A minibinder against an actinomycete zinc-finger domain protein

A single tryptophan sits near the start of the target, a putative zinc-finger domain-containing protein from Actinomycetes, in a largely helical site that mixes nonpolar and charged side chains. The structures here were computed, and each verdict rests on a prediction of interface quality, with no affinity measured.

Target sequence: MISCSEAVDRLWAYLDASIGGAERQAVEEHLALCLRCCGELEFAVELRRFLAASGREEIPPDVLARLRTALEGLGP

Starting binder: SREEAIEMIKEWVEEIKEREELEEIEELEEAVEVAKDGGSLDLMEAARIAGRLLKKVSPELKPLIIAILIILKKLIKKLSQ

Computed backbone of the complex, before any changes:
Amino acid sequence: MISCSEAVDRLWAYLDASIGGAERQAVEEHLALCLRCCGELEFAVELRRFLAASGREEIPPDVLARLRTALEGLGP
Amino acid sequence: SREEAIEMIKEWVEEIKEREELEEIEELEEAVEVAKDGGSLDLMEAARIAGRLLKKVSPELKPLIIAILIILKKLIKKLSQ
């Protein structure tokens, strides 16, 4: 069984359906037994929905430029 | 880099702290410092606090918090491989 840290590291990929097979099953088995990671999954779902909705609001150009620079430094 | 992204978040937290007196601002500042060298759980804790702040801050500050959340989401995603 994977640890809480391993499960949390994979929650975002799990929500994007970018993992499968044994890895997806391991995350699901952990979620069935761990309330903390279930809470973290619920928060991740809410955050994804919130950011998708907020993407329609304008970010001031100076903030957007700094945000782009930070994101470019992180890579794809 | 991760370090540059964390530094940008810290700069925005300072701008928010100069304009608001909310306990969650100090909580966010501490959580970002922990997340600087932490993992996905630490980053998610910082994001949770920022989400609470978003509901409380002046509308003019909301874009800063949204930008912080976008960076935190990207950092969490990169840890997911």

The 81-residue binder began with helix 3 against target Val8, Glu40, Phe43 and Phe50. Helix 4 met the tryptophan, target Trp12, along with target Leu47, Leu51, Leu67, Leu71 and Leu74, while helix 1 lay over target Arg66. Each variant was built on the current lead, the best design up to then, and compared with it. All changes were in the binder.

Val57 to Ala, in a loop, gave a better predicted binder and became the current lead. Neither side chain made steady contact with the target, and binder Lys78 stopped packing against target Leu74, so the contacts did not explain the gain.

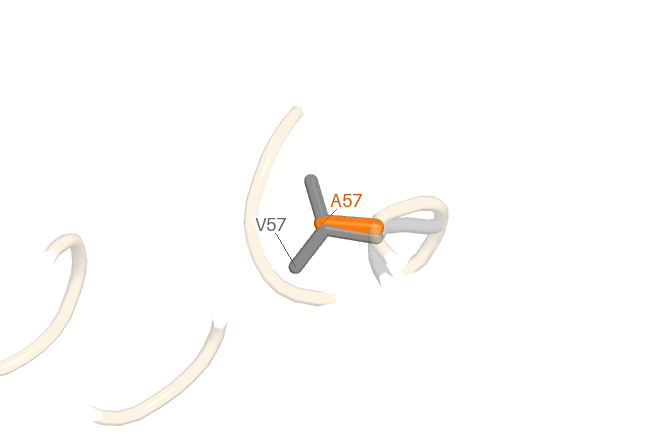
Val57 to Ala, with the old side chain gray and the new one orange; target residues, blue in the close-ups, are too distant to appear here. In every panel, a dashed line is a polar contact in that particular model; the discussion ignores those that don't recur across predictions.

Met44 to Trp in helix 3, with Ala67 to Val and Ser80 to Thr in helix 4, was predicted to be very harmful. Met44 had rested against target Glu40, while the other two only grazed the target. The variant could not be placed reliably and was dropped. Crowding by the added bulk was plausible, but no single change could be blamed.

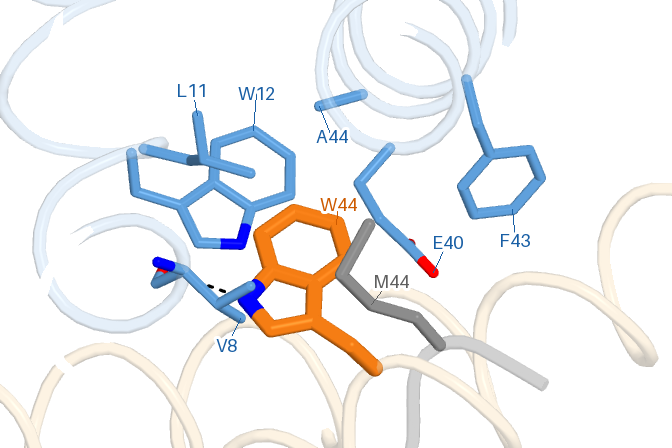
Met44 to Trp among target Val8, Trp12, Glu40 and Phe43.

With Leu54 to Phe in helix 3, the binder was predicted to bind more tightly, and the change was kept. Both side chains lay against target Phe50, so the gain probably came from an aromatic ring fitting that partner better than a branched aliphatic chain.

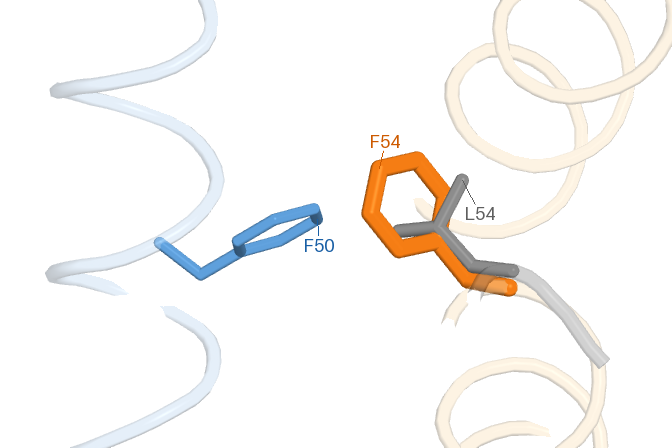
Leu54 to Phe beside target Phe50.

Leu41 to Met and Phe54 to Tyr, both in helix 3, were together predicted to be helpful and were carried forward. Residue 41 stayed on target Val8 but traded target Glu40 for Ser5. Tyr54 kept its ring against target Phe50 and added a hydrogen bond to target Glu57. The hydroxyl may have been the useful addition, though its effect was not separated from the methionine's.

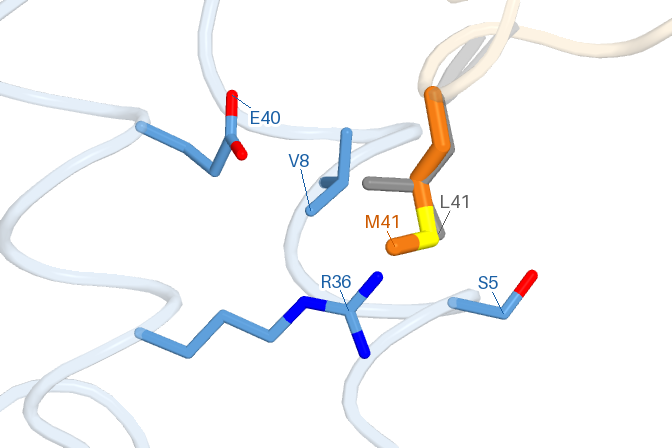
Leu41 to Met with target Ser5, Val8, Arg36 and Glu40.

Glu11 to Asp in helix 1, with Pro63 to Leu and Lys73 to Trp in helix 4, made a far poorer predicted binder. In the current lead, Glu11 formed a salt bridge with target Arg66, Pro63 sat against target Pro60, and Lys73 lay on target Trp12 and Leu51. No dependable binding arrangement emerged, leaving the shorter acid, the lost proline and the bulky indole all under suspicion.

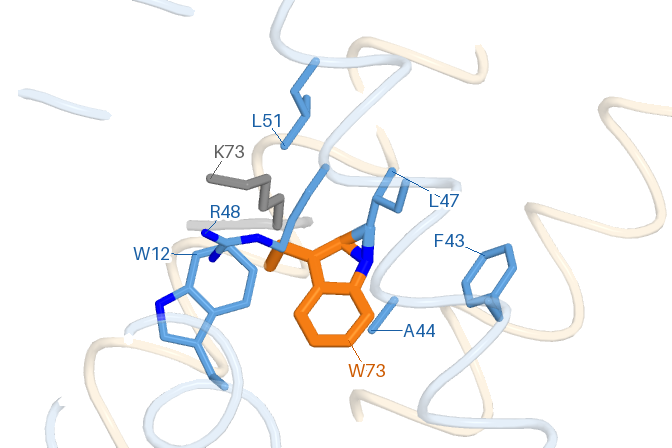
Lys73 to Trp near target Trp12, Leu47, Arg48 and Leu51.

A helix 4 variant carrying Ile66 to Met, Lys77 to Tyr and Lys78 to Ile was predicted to bind more weakly. Residue 66 kept target Phe50 but exchanged target Glu57 for Ser54. Lys77's salt bridge to target Asp16 disappeared, and Lys78's hydrogen bonds to the backbone of target Leu74 and Pro76 gave way to nonpolar contact with Leu74. Those polar losses may have outweighed the new packing.

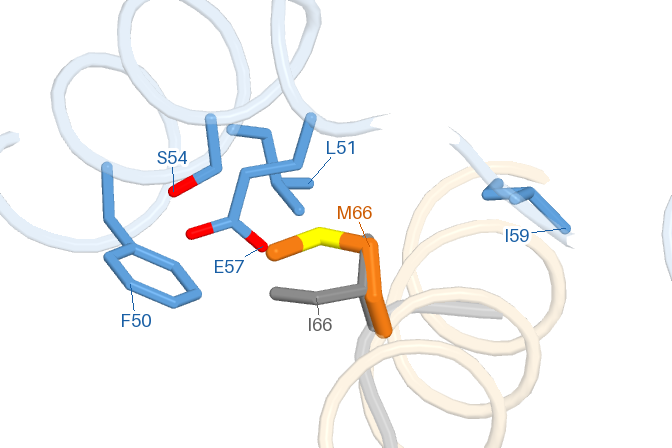
Ile66 to Met near target Phe50, Ser54 and Glu57.

Met41 to Lys in helix 3, plus Leu75 to Phe and Lys78 to Leu in helix 4, was predicted to be harmful. Residue 41 left target Ser5 and Val8 and brought a positive charge close to target Arg36, a likely repulsion. Phe75 stayed on target Leu74, which Leu78 also touched, but Lys78's hydrogen bonds to the target backbone were again lost.

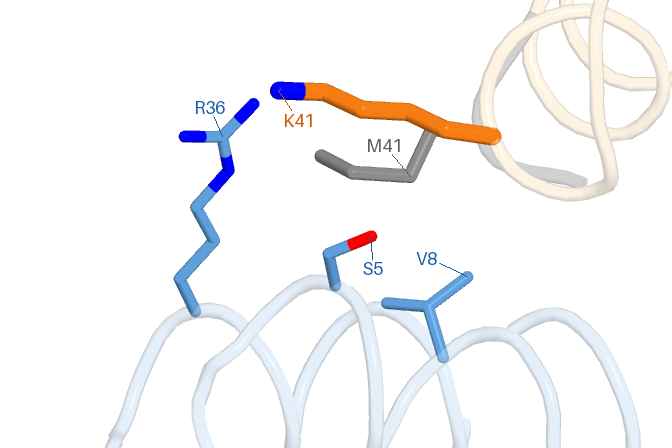
Met41 to Lys with target Ser5, Val8 and Arg36.

Combining Ala47 to Phe in helix 3 with Leu79 to Arg in helix 4 produced a much poorer predicted binder. Ala47 had sat directly against target Phe43, whereas Leu79 only brushed target Asp9. The variant's position on the target was uncertain, so it is only an inference that the ring lacked room where a methyl group had fitted.

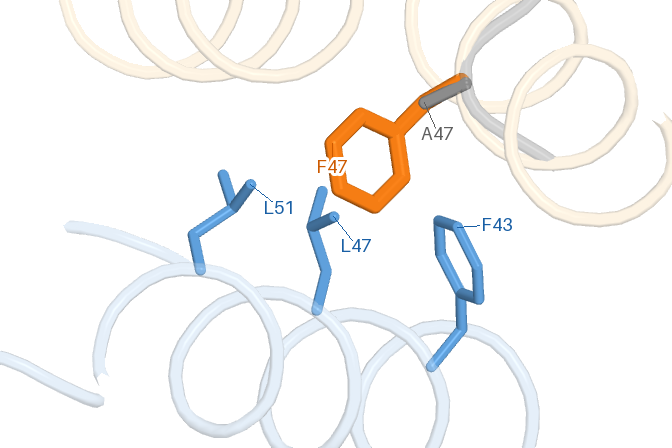
Ala47 to Phe, laid onto the earlier design's pose, with target Phe43, Leu47 and Leu51.

Ser80 to Ile, at the end of helix 4, was predicted to weaken binding. The serine had lightly touched target Asp9, Trp12 and Ala13, and isoleucine pressed against target Asp9 and Arg10. Closer contact did not pay, perhaps because it shielded charged groups from water without offering them a polar partner.

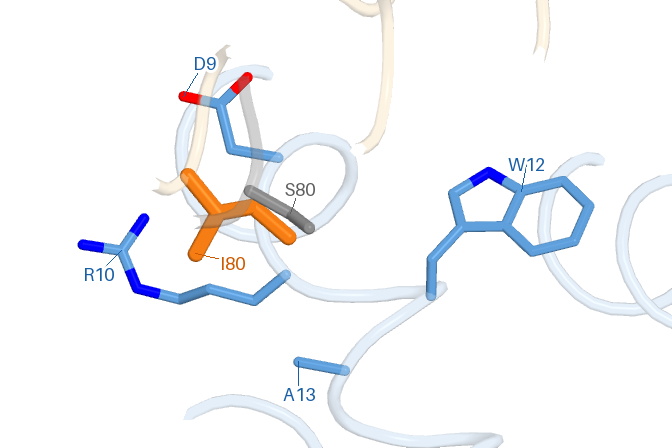
Ser80 to Ile beside target Asp9, Arg10, Trp12 and Ala13.

Ile66 to Leu in helix 4 was predicted to be harmless but no improvement, so isoleucine stayed. Leucine held on to target Phe50 and met target Ser54 and Ile59 in place of Glu57, while binder Ile70 lost target Leu51. The position seemed to accept either shape.

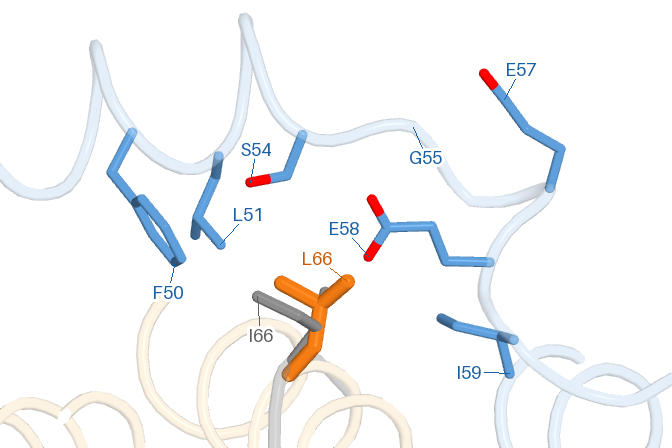
Ile66 to Leu among target Phe50, Ser54, Glu57 and Ile59.

Changing Lys74 to Phe in helix 4 gave a poorer predicted binder. The lysine had done double duty, lying along target Leu71 and Leu74 and hydrogen bonding to the backbone of target Gly75. Phenylalanine retained only Leu71, which suggested that a flexible chain with a charged tip suited this spot better than a ring.

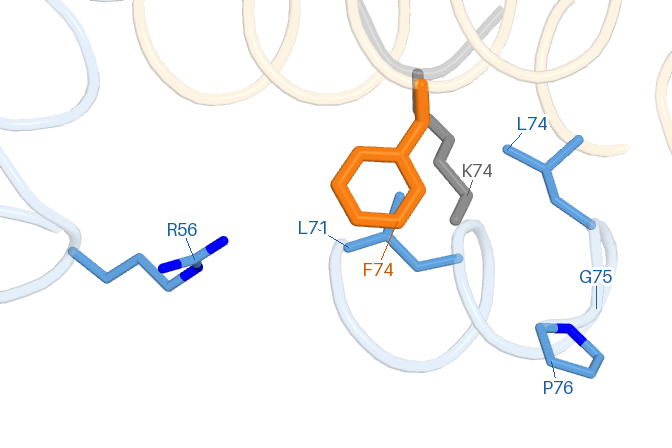
Lys74 to Phe near target Leu71, Leu74 and Gly75.

Met8 to Glu in helix 1 left predicted binding about the same and was not kept. Glutamate lay against target Arg66 as methionine had, and added a salt bridge to it. That arginine already paired with binder Glu11 and Glu15, so another acid may have had little to offer.

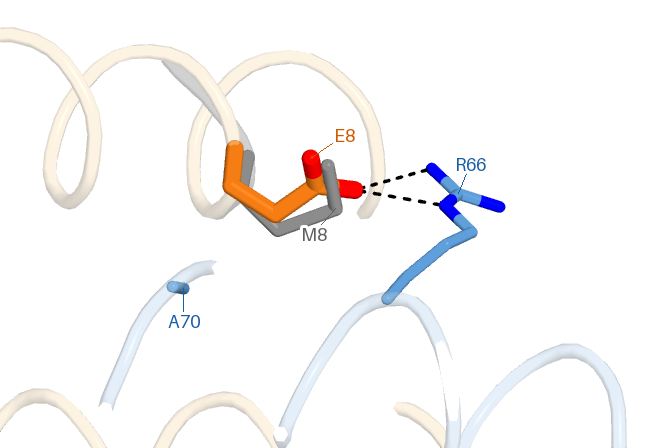
Met8 to Glu with target Arg66 and Ala70.

With Lys74 to Gln and Lys77 to Tyr in helix 4, the binder was predicted to bind more weakly. Gln74 preserved the contacts with target Leu71, Leu74 and Gly75, but Tyr77 gave up the salt bridge to target Asp16 and only skimmed that residue and Pro76. This pointed toward position 77, although removing the charge at 74 could also have mattered.

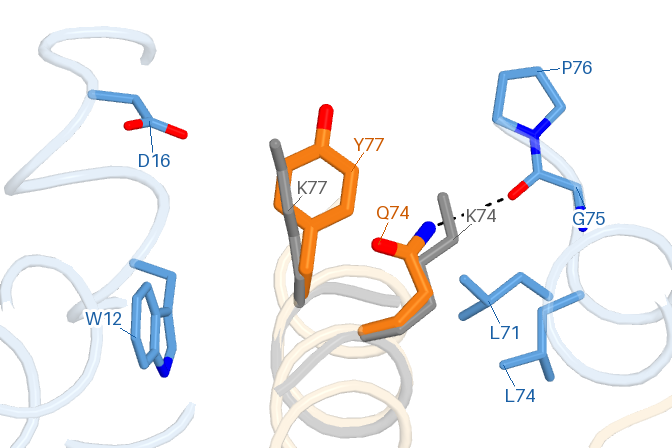
Lys74 to Gln and Lys77 to Tyr near target Asp16, Leu71, Leu74, Gly75 and Pro76.

Ile70 to Glu, Lys73 to Phe and Leu79 to Glu, all in helix 4, were jointly predicted to be harmful. Glu70 lost target Leu71 and set an acid against target Leu51 and Leu67, probably a costly place for a charge. Phe73 added target Leu47 and Arg48 to the existing Trp12 and Leu51 contacts, Glu79 remained at the fringe of target Asp9, and binder Lys77 lost its salt bridge.

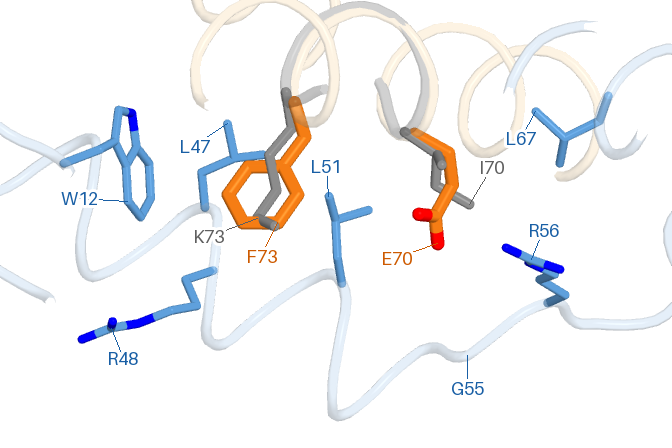
Ile70 to Glu and Lys73 to Phe among target Trp12, Leu47, Arg48, Leu51 and Leu67.

Glu15 to Gln in helix 1 and Ile71 to Thr in helix 4 yielded a far poorer predicted binder. The neutral amide lost the salt bridge to target Arg66 and found no steady partner, while the smaller, more polar threonine hardly reached target Leu67, where isoleucine had packed. Either loss, or both, could have caused the drop.

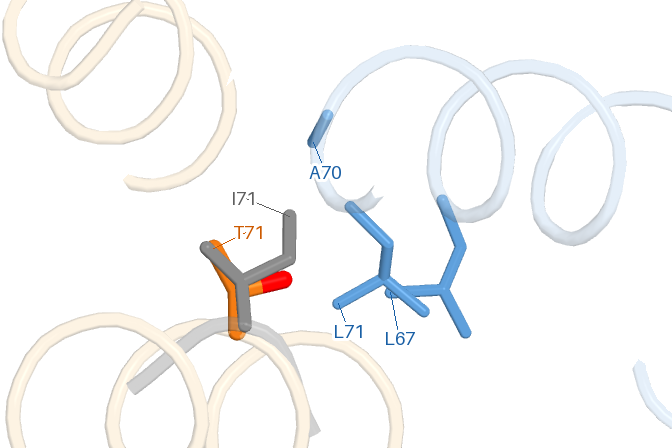
Ile71 to Thr beside target Leu67, Ala70 and Leu71.

Ser80 to Leu in helix 4 was predicted to be harmful. Like isoleucine before it, leucine replaced the serine's glancing contacts with packing against target Asp9 and Arg10. The matching results suggested that nonpolar bulk, whichever way it branched, was ill suited to this charged patch.

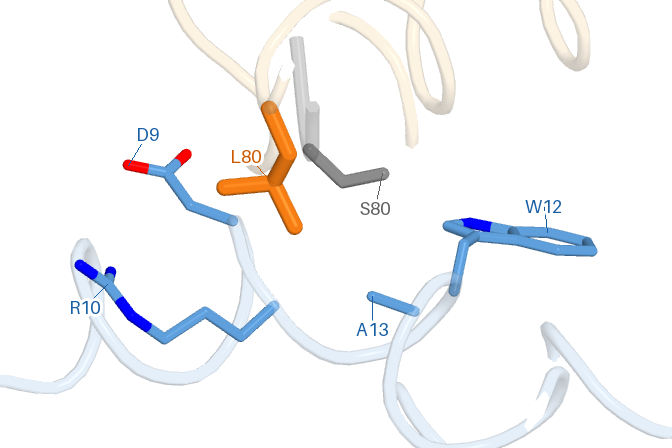
Ser80 to Leu beside target Asp9, Arg10, Trp12 and Ala13.

The variant with Lys73 to Gln and Ile76 to Met in helix 4 was predicted to bind far more tightly and became the current lead. Both residues still met target Trp12, and residue 73 still met target Leu51. Elsewhere, binder Arg48 and Ser80 gained hydrogen bonds to the target backbone at Gly39 and Asp9, respectively, while binder Met44 lost target Glu40 and Ala44. Binder Lys77's bridge to target Asp16 also went, so it was evidently not essential. A neutral amide and a flexible methionine may have suited the tryptophan's surroundings better, but the contacts neither explained the size of the gain nor singled out either change.

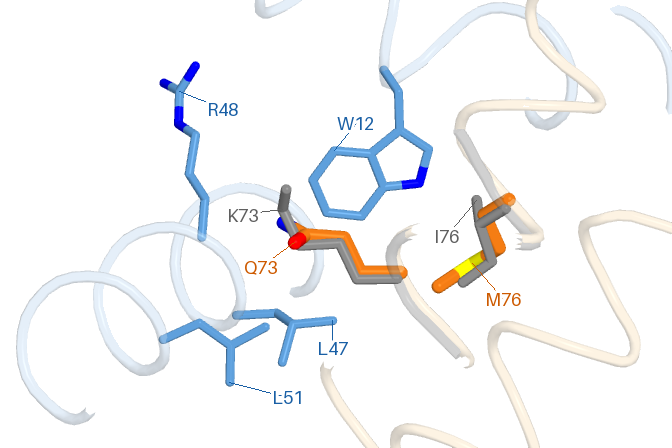
Lys73 to Gln and Ile76 to Met with target Trp12, Leu47, Arg48 and Leu51.

Glu4 to Gly in helix 1, Gly51 to Leu in helix 3 and Leu79 to Ile in helix 4 gave a better predicted binder, and all three were kept. Where glycine had made no steady contact, binder Leu51 reached both target Phe43 and Phe50. Ile79 settled against target Asp9, which leucine had only brushed, while residue 4 had no stable partner on the target before or after. Filling the space by the two rings seemed the likeliest benefit, though it was not tested alone.

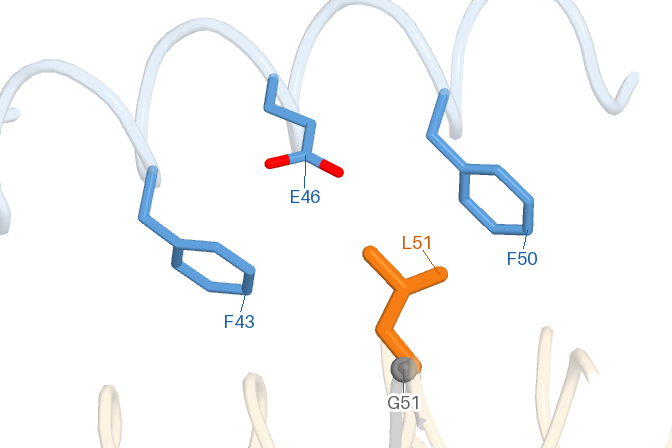
Gly51 to Leu near target Phe43, Glu46 and Phe50.

Trp12 to Phe in binder helix 1, with Leu51 to Phe in helix 3, left predicted binding essentially unchanged, and the current lead stood. The smaller ring at 12 kept target Val63 and Arg66 but lost Leu67, while Phe51 added target Glu46 to its contacts with Phe43 and Phe50. The effects may have cancelled, or both may have been small.

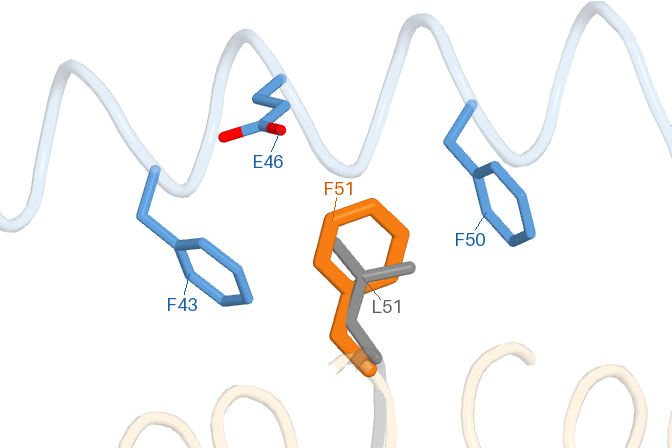
Leu51 to Phe near target Phe43, Glu46 and Phe50.

The best design overall therefore carried Gly4, Met41, Leu51, Tyr54, Ala57, Gln73, Met76 and Ile79 in place of the original residues. It was a far better predicted binder than the start, with a confidently modelled interface.

Final binder: SREGAIEMIKEWVEEIKEREELEEIEELEEAVEVAKDGGSMDLMEAARIALRLYKKASPELKPLIIAILIILQKLMKKISQ

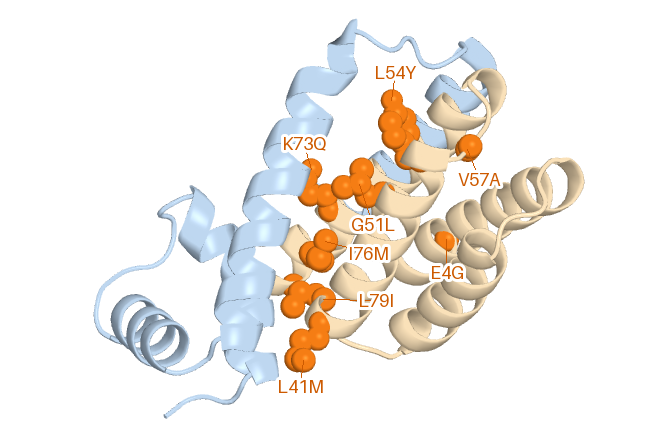
The final complex, with the target pale blue, the binder pale orange and the side chains that differ from the start as orange spheres.

Against this target, the predictions favored a nonpolar core on binder helices 3 and 4: a small Ala47 against target Phe43, leucine or phenylalanine at 51 spanning target Phe43 and Phe50, and an aromatic ring at 54 on Phe50, with tyrosine also reaching target Glu57. Isoleucine or leucine served at 66, and Ile70 and Ile71 covered target Leu67. Around target Trp12, the preferred pairing was glutamine at 73 with methionine at 76. At the edges, the favored designs kept acids near target Arg66, lysines at 74 and 78 to hydrogen bond to the target backbone, and a small polar serine at 80.

The predictions argued most directly against a ring at binder position 74 and nonpolar bulk at 80. Less certainly, because these changes came with others, they disfavored large aromatics at 44, 47 and 73, a positive charge at 41 beside target Arg36, and charged or polar residues at 70 and 71, facing the target's leucines.